# Fitting a minibinder to a DUF3786 domain-containing protein

This site on a DUF3786 domain-containing protein from Eubacteriales posed a mixed chemical problem. Exposed phenylalanines and prolines lay between basic helical surfaces and an acidic loop, so a binder had to cover greasy side chains while accommodating charges of both signs. The structures and binding effects described here were all computed, and none was measured.

Target: MPVVENNKEMVPFEHYIGLFKNIDPEEAAQRCGVKYDAEAGVFTMRLLYSDYEITWPEFSIRSANEKGIALKSLPAQMLLIRFLLEGKASRGSGNFVTYREMPWGDVYLKPFTGRCLTRAAFTFGTRIEAFKAAIENSPFIPLKNGDAACQIEVMPGYDVRIIVWEGDDEFPPNAQILFSDNFPEAFSAEDRTVVGDIFITDLKFRM

Starting 81-residue binder: METFKEFILENKYYMRDLLEDVFGDGDFGDIDFDELADIEVSEDKMIEFFEKNLDITPEQKEELRKKLKIFLKYFRFMQRQ

Folding the sequences together gives this model.
Amino acid sequence: MPVVENNKEMVPFEHYIGLFKNIDPEEAAQRCGVKYDAEAGVFTMRLLYSDYEITWPEFSIRSANEKGIALKSLPAQMLLIRFLLEGKASRGSGNFVTYREMPWGDVYLKPFTGRCLTRAAFTFGTRIEAFKAAIENSPFIPLKNGDAACQIEVMPGYDVRIIVWEGDDEFPPNAQILFSDNFPEAFSAEDRTVVGDIFITDLKFRM
Amino acid sequence: METFKEFILENKYYMRDLLEDVFGDGDFGDIDFDELADIEVSEDKMIEFFEKNLDITPEQKEELRKKLKIFLKYFRFMQRQ
Repeated sequence: MPVVENNKEMVPFEHYIGLFKNIDPEEAAQRCGVKYDAEAGVFTMRLLYSDYEITWPEFSIRSANEKGIALKSLPAQMLLIRFLLEGKASRGSGNFVTYREMPWGDVYLKPFTGRCLTRAAFTFGTRIEAFKAAIENSPFIPLKNGDAACQIEVMPGYDVRIIVWEGDDEFPPNAQILFSDNFPEAFSAEDRTVVGDIFITDLKFRM
Repeated sequence: METFKEFILENKYYMRDLLEDVFGDGDFGDIDFDELADIEVSEDKMIEFFEKNLDITPEQKEELRKKLKIFLKYFRFMQRQ
């Protein structure tokens, strides 16, 4: 099963916009399992339960309900663009894996830990009842792990799980994030860290 | 054996969340995380750092102290590992 090569260098948004202009939109839509309306020049993409219309070849983004993290988050917009460039329609096997277990995960574990794991532990674990309420008021699937947990569809066929422990007088809060095992098919190690950042930010807004 | 400097720089994303929770938005001026990383490790010293760089109400100062206490508890826990 092929995996996306790790992108070791940050590439400016403008570079990805340039690559985006040069894709075959019909090929990208079929490969990624997204809708492309050739008359309108518009992709329809789903991220964190929001649908976005993305124009091609000149990139612009909107949402029918004027909601969703990708309307203002450049990392989220970049993730959508990169998915059209290198992604594919896929489903996990039912197995969930840690960041470290995926290609390049060991190399990039420290940045992921700081940006995602410790961030989630402190942001949610110190407000565990608000976190539980956010899950209950979301389209996410509650899980019974830890002190609070849920499964989140990041994009169709690509799911994550987040598990949070509140901690106590002796132990700090803690968090674990798991990815459906198909993530390397479409997401580099840096993309997987961006995925974590994005869904943590989305969850925080629901609190 | 993580140093305080490494810990601060690795956790700047949580620091952003912490500041947003206390101050209400992400407009915090020019917070220098390299400078923060070089201070003595204590709640009081971190509060002094933020007071020098931000206009903080007494209510915000108390909320900030509570969050920093938990954050430093984690750092001290990591030191024991």

Each design added mutations to the parent, the best binder up to that point.

## Where helices 1 and 4 meet the target

The first mutation, I70T, changed an isoleucine in binder helix 4 that rested against target F122 and T126. It was predicted to be neutral and was not kept. Threonine retained only the F122 contact, suggesting that touching T126 mattered little.

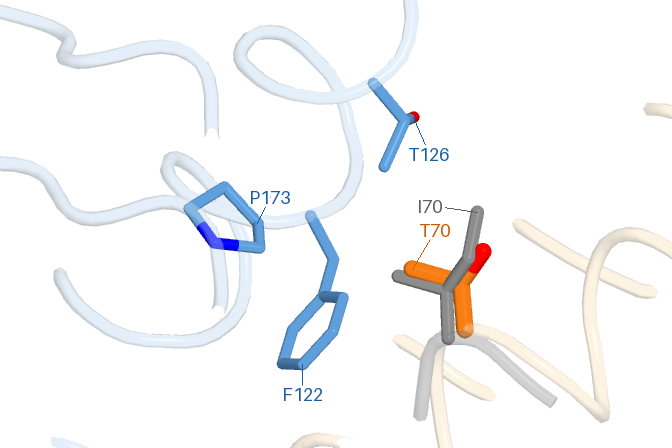
I70T near target F122, T126 and P173, with the old side chain gray, the new one orange and target residues blue. Each close-up shows one of several predicted models, with close polar atoms joined by dashes; the discussion ignores those that don't recur across predictions.

In binder helix 1, E20M replaced a glutamate that formed a salt bridge with target K204. Predicted binding hardly moved, and the parent stayed. Methionine and binder D25 now met target F205, perhaps offsetting the salt bridges lost here and between binder E10 and target K110.

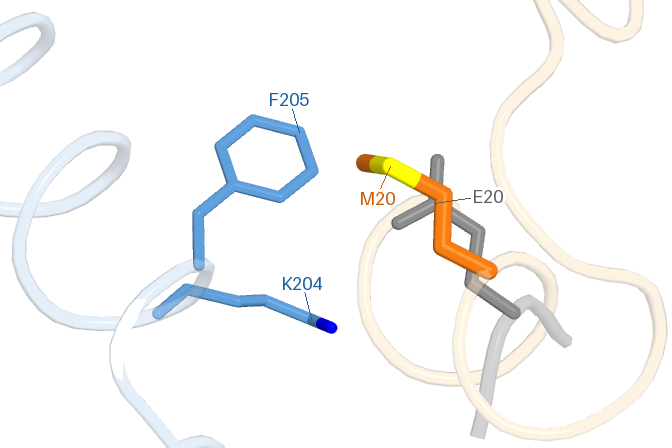
E20M beside target K204 and F205.

Y13F and D21T came together in helix 1, where Y13 leaned on target R115 and D21 paired with target R127 and K204. The design underperformed badly in silico. It could not be placed reliably on the target, so the cost of losing the hydroxyl or the charge remained unclear.

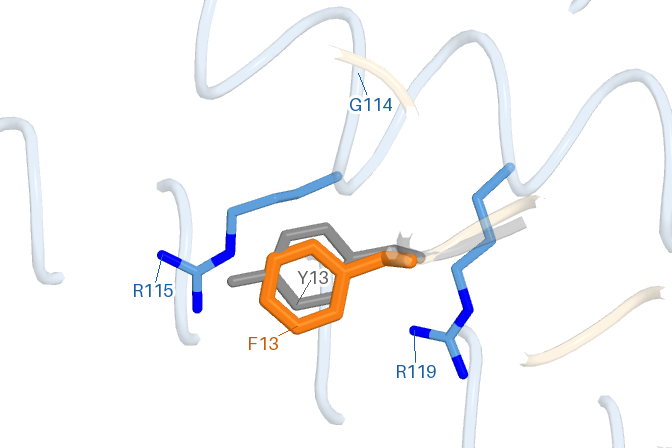
Y13F with target G114, R115 and R119.

R80D reversed the charge of a helix 4 residue that grazed target E170. The predicted effect was negligible, and the mutation was dropped. Aspartate made no lasting contact, as might be expected of a peripheral position.

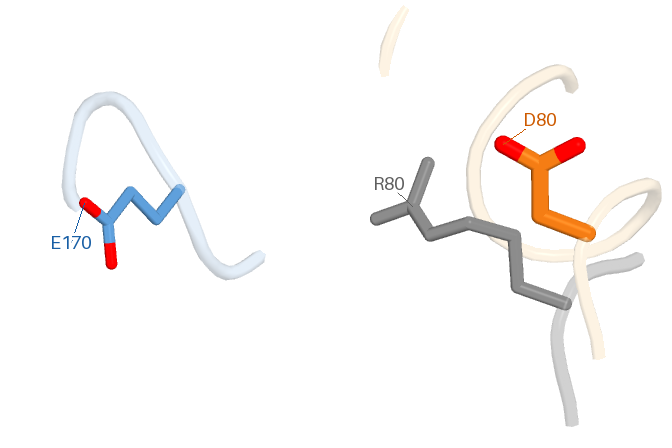
R80D near target E170.

## The target's basic side chains

E10K and D17E altered two helix 1 acids. E10 paired with target K110, while D17 formed a salt bridge with target R119, hydrogen-bonded to T123 and touched K204. The result was a large predicted loss, with no dependable binding geometry. Lysine may have repelled K110, or the longer glutamate may have overshot its partners.

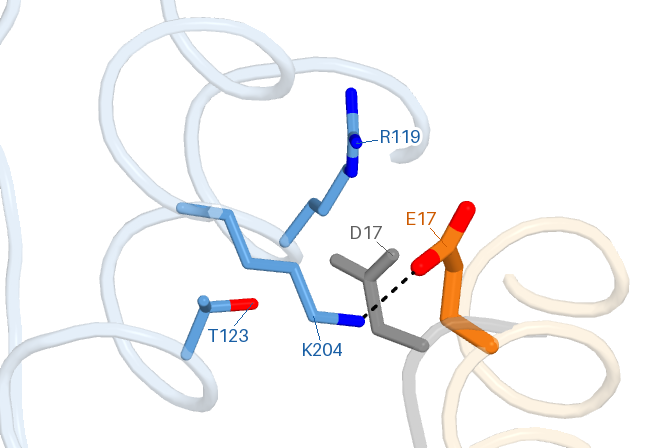
D17E among target R119, T123 and K204.

D21E lengthened the acid bridging target R127 and K204, while F71I replaced a helix 4 ring lying against target F122. This design was expected to be a weaker binder. E21 kept its salt bridge to R127 but merely rested on K204, and I71 lost steady contact with the target. Either change could have been responsible.

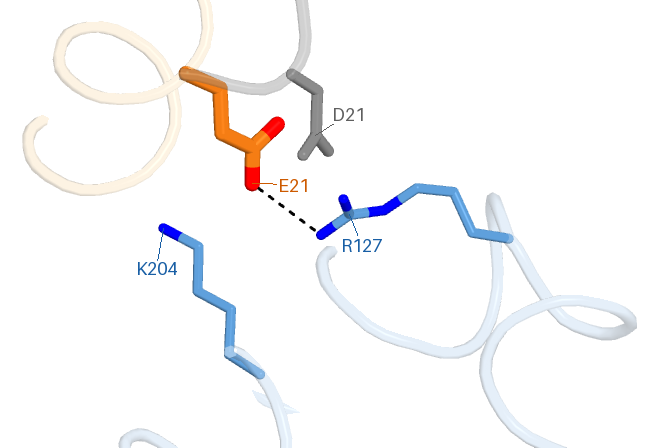
D21E beside target R127 and K204.

## Around target F122

Y74G removed a helix 4 side chain that covered target T118, F122 and P172. It produced a large predicted gain, and this design became the parent. Glycine only brushed F122 and P172, but binder I70 now reached target P173, and binder D17 settled against target T123. Although glycine usually destabilizes helices, removing the bulky ring may have let the binder sit more snugly.

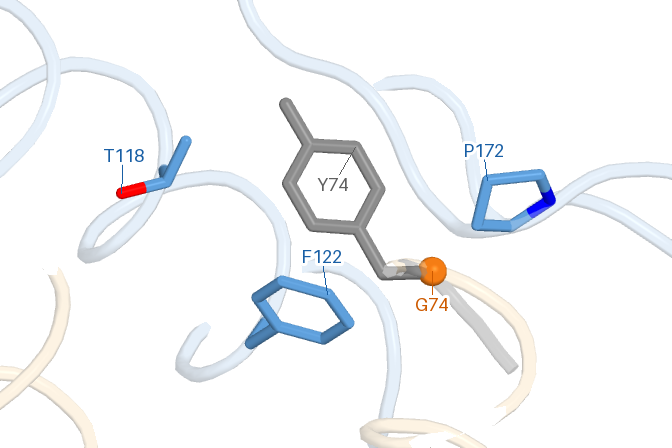
Y74G facing target T118, F122 and P172.

E10S and Y14R changed the helix 1 partner of target K110 and a tyrosine now lying against target F122 and T123. The predicted effect was strongly negative. No trustworthy complex emerged. Serine could not supply the salt bridge, and arginine brought positive charge toward a basic surface, so both were plausible causes.

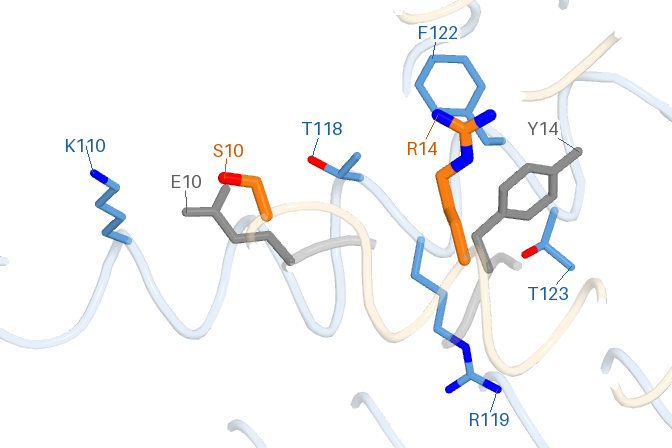
Y14R and E10S with target K110, T118, R119, F122 and T123.

In helix 4, K67M replaced a lysine that skimmed target T126 and R127, and F71I removed the ring against target F122. The pair was predicted to be highly deleterious. M67 grazed R127, I71 found no stable partner, and binder D17 lost its packing against target R119. Both designs containing F71I had lost that position's F122 contact, which suggested a shared cause without isolating it.

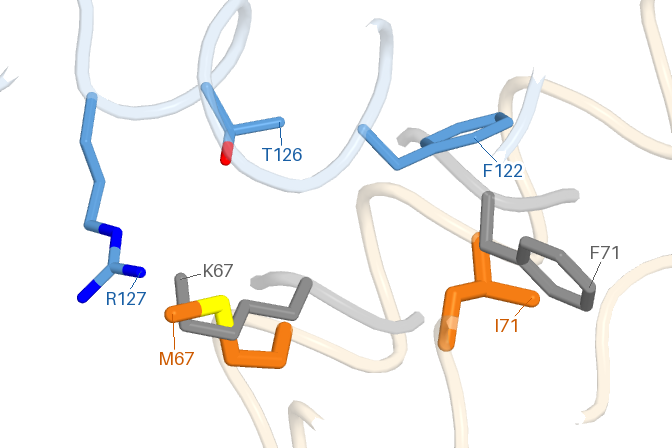
K67M and F71I near target F122, T126 and R127.

F7Y added a hydroxyl to a helix 1 residue with no persistent target contact, while D21N neutralized the acid paired with target R127 and K204. The design outperformed the parent in silico, and both mutations were carried forward. Y7 lightly touched target F122, N21 lay against R127, and binder D17 gained a salt bridge to K204. That exchange of partners may have helped, though neither mutation could be credited alone.

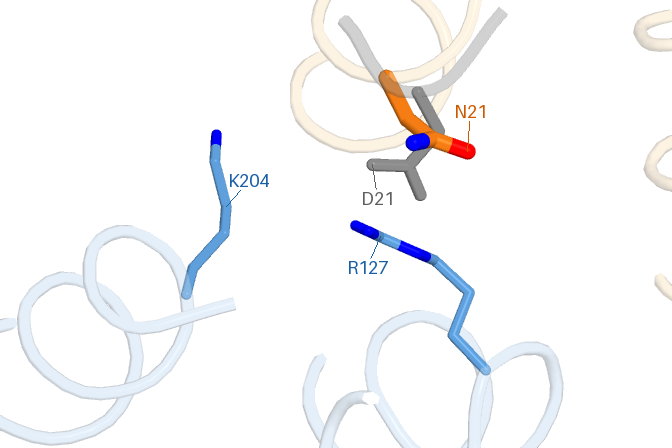
D21N next to target R127 and K204.

Y13W enlarged the helix 1 ring resting on target R115 and R119. With no appreciable predicted change, the parent was retained. Tryptophan touched the same arginines, whose flat charged groups can stack on aromatic rings, so tyrosine apparently offered enough surface already.

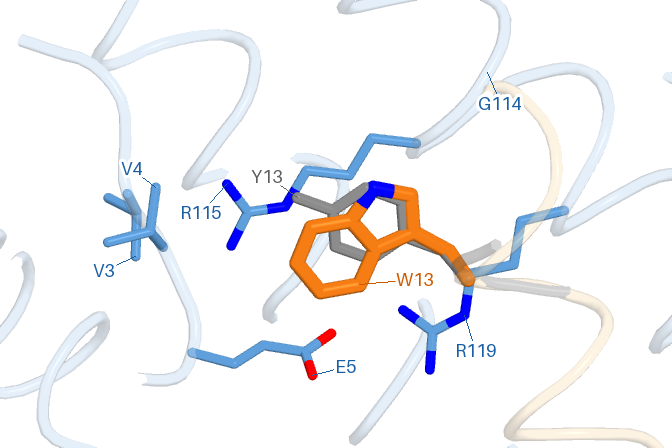
Y13W with target G114, R115 and R119, alongside V3, V4 and E5.

F71Y added a hydroxyl to the helix 4 phenylalanine that contacted target F122. A large predicted loss followed. Tyrosine held no steady contact, and binder I70 came away from target P173. Contacts gained from binder N11 to target T118 and from binder K73 to the target D169 backbone did not compensate. The hydroxyl probably fitted poorly in a tight, nonpolar space.

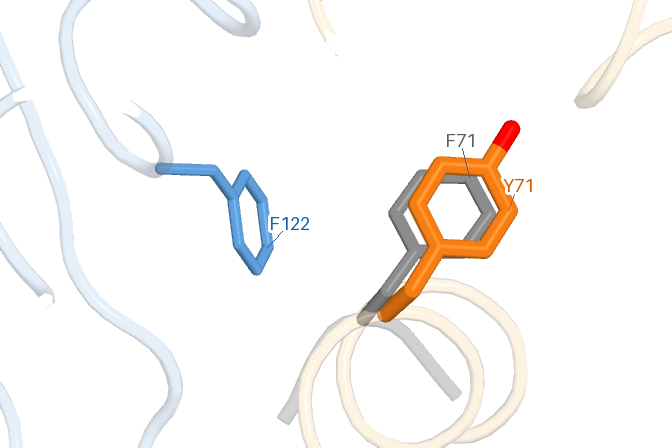
F71Y beside target F122.

## The K110 edge and the binder's outer surface

E10N removed the charge paired with target K110, while N21D restored an acid where asparagine touched target R127. Together they were predicted to be neutral, and neither was kept. N10 only brushed target K110 and G114, whereas D21 recovered salt bridges to R127 and K204. The effects may have cancelled, or both may have been small.

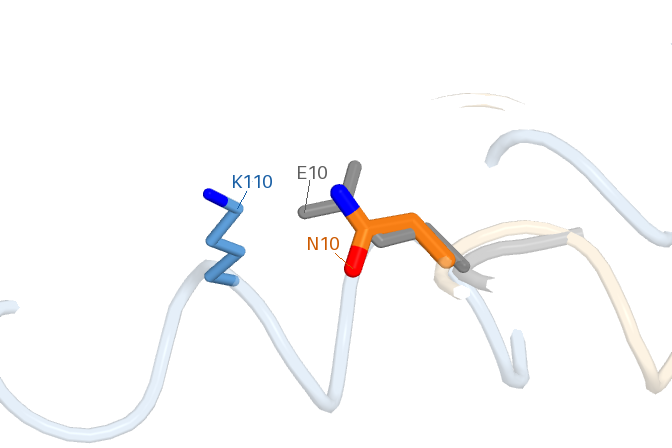
E10N near target K110.

E48A trimmed a glutamate in binder helix 3 that had no regular target partner. The design matched the parent in silico and was set aside. Alanine likewise stayed out of the interface, which probably explained the tolerance.

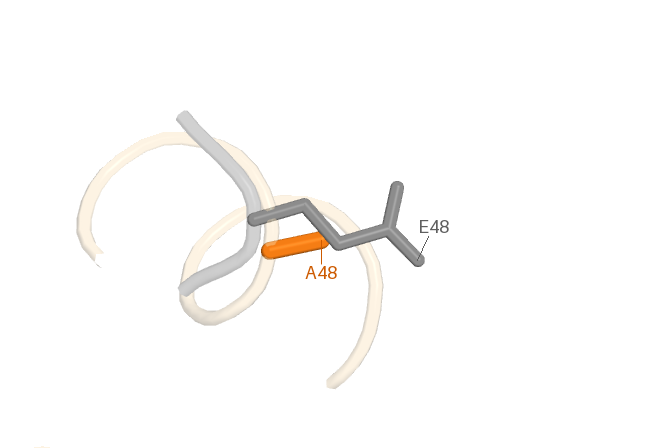
E48A, with no target residue close enough to draw.

E10Y and F71Y placed tyrosines at the binder positions contacting target K110 and F122, respectively. The design was expected to be a much weaker binder. Its placement was too uncertain to assign contacts. F71Y alone had already caused a large predicted loss, so the result said little about E10Y.

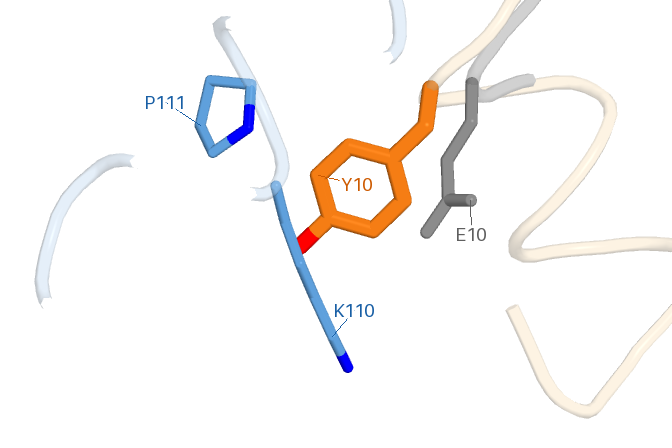
E10Y with target K110 and P111.

K12M exchanged a helix 1 lysine that lacked sustained target contact. It brought neither a predicted gain nor a loss, and the parent stood. Methionine did not engage the target either, suggesting that this position contributed little directly.

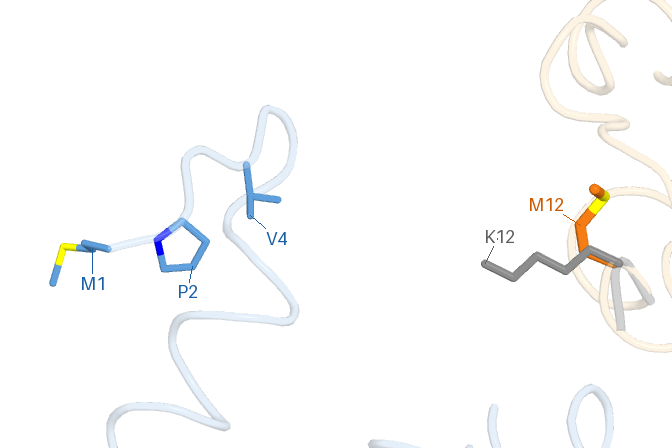
K12M near target M1, P2 and V4.

## The interface as a whole

The best design carried F7Y, D21N and Y74G. It far outperformed the starting binder in silico, and its interface was modelled with confidence.

Final binder: METFKEYILENKYYMRDLLENVFGDGDFGDIDFDELADIEVSEDKMIEFFEKNLDITPEQKEELRKKLKIFLKGFRFMQRQ

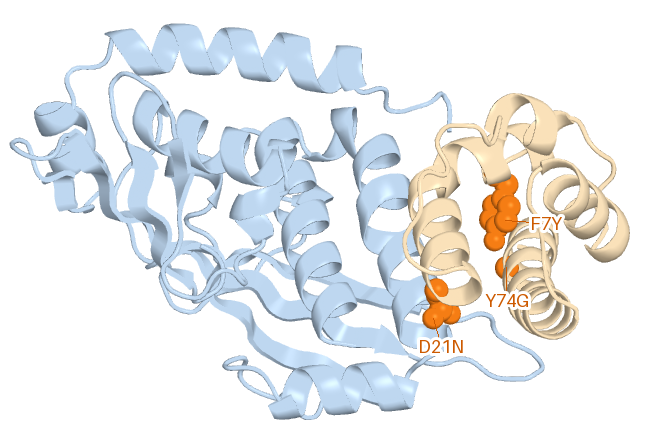
The final complex, with the target pale blue, the binder pale orange and side chains that differ from the start as orange spheres.

The predictions favored a hydrophobic cluster of binder Y14, I70 and F71 around target F122, with binder F77 covering target F171 and P172. They preferred phenylalanine at 71 and glycine over tyrosine at 74, while accepting threonine at 70 and either tyrosine or tryptophan at 13.

Along the basic surface, the favored design used binder D17 to link target R119, T123 and K204. Binder E10 and E20 supplied further salt bridges, though each could be replaced in some setting without a predicted loss. Asparagine or aspartate suited position 21 beside target R127, with asparagine tested only alongside Y7.

The predictions argued most directly against tyrosine at binder position 71. On the weaker evidence of paired mutations, they also discouraged isoleucine there, positive charge at 10 or 14, longer acids at 17 or 21, and Y13F combined with D21T.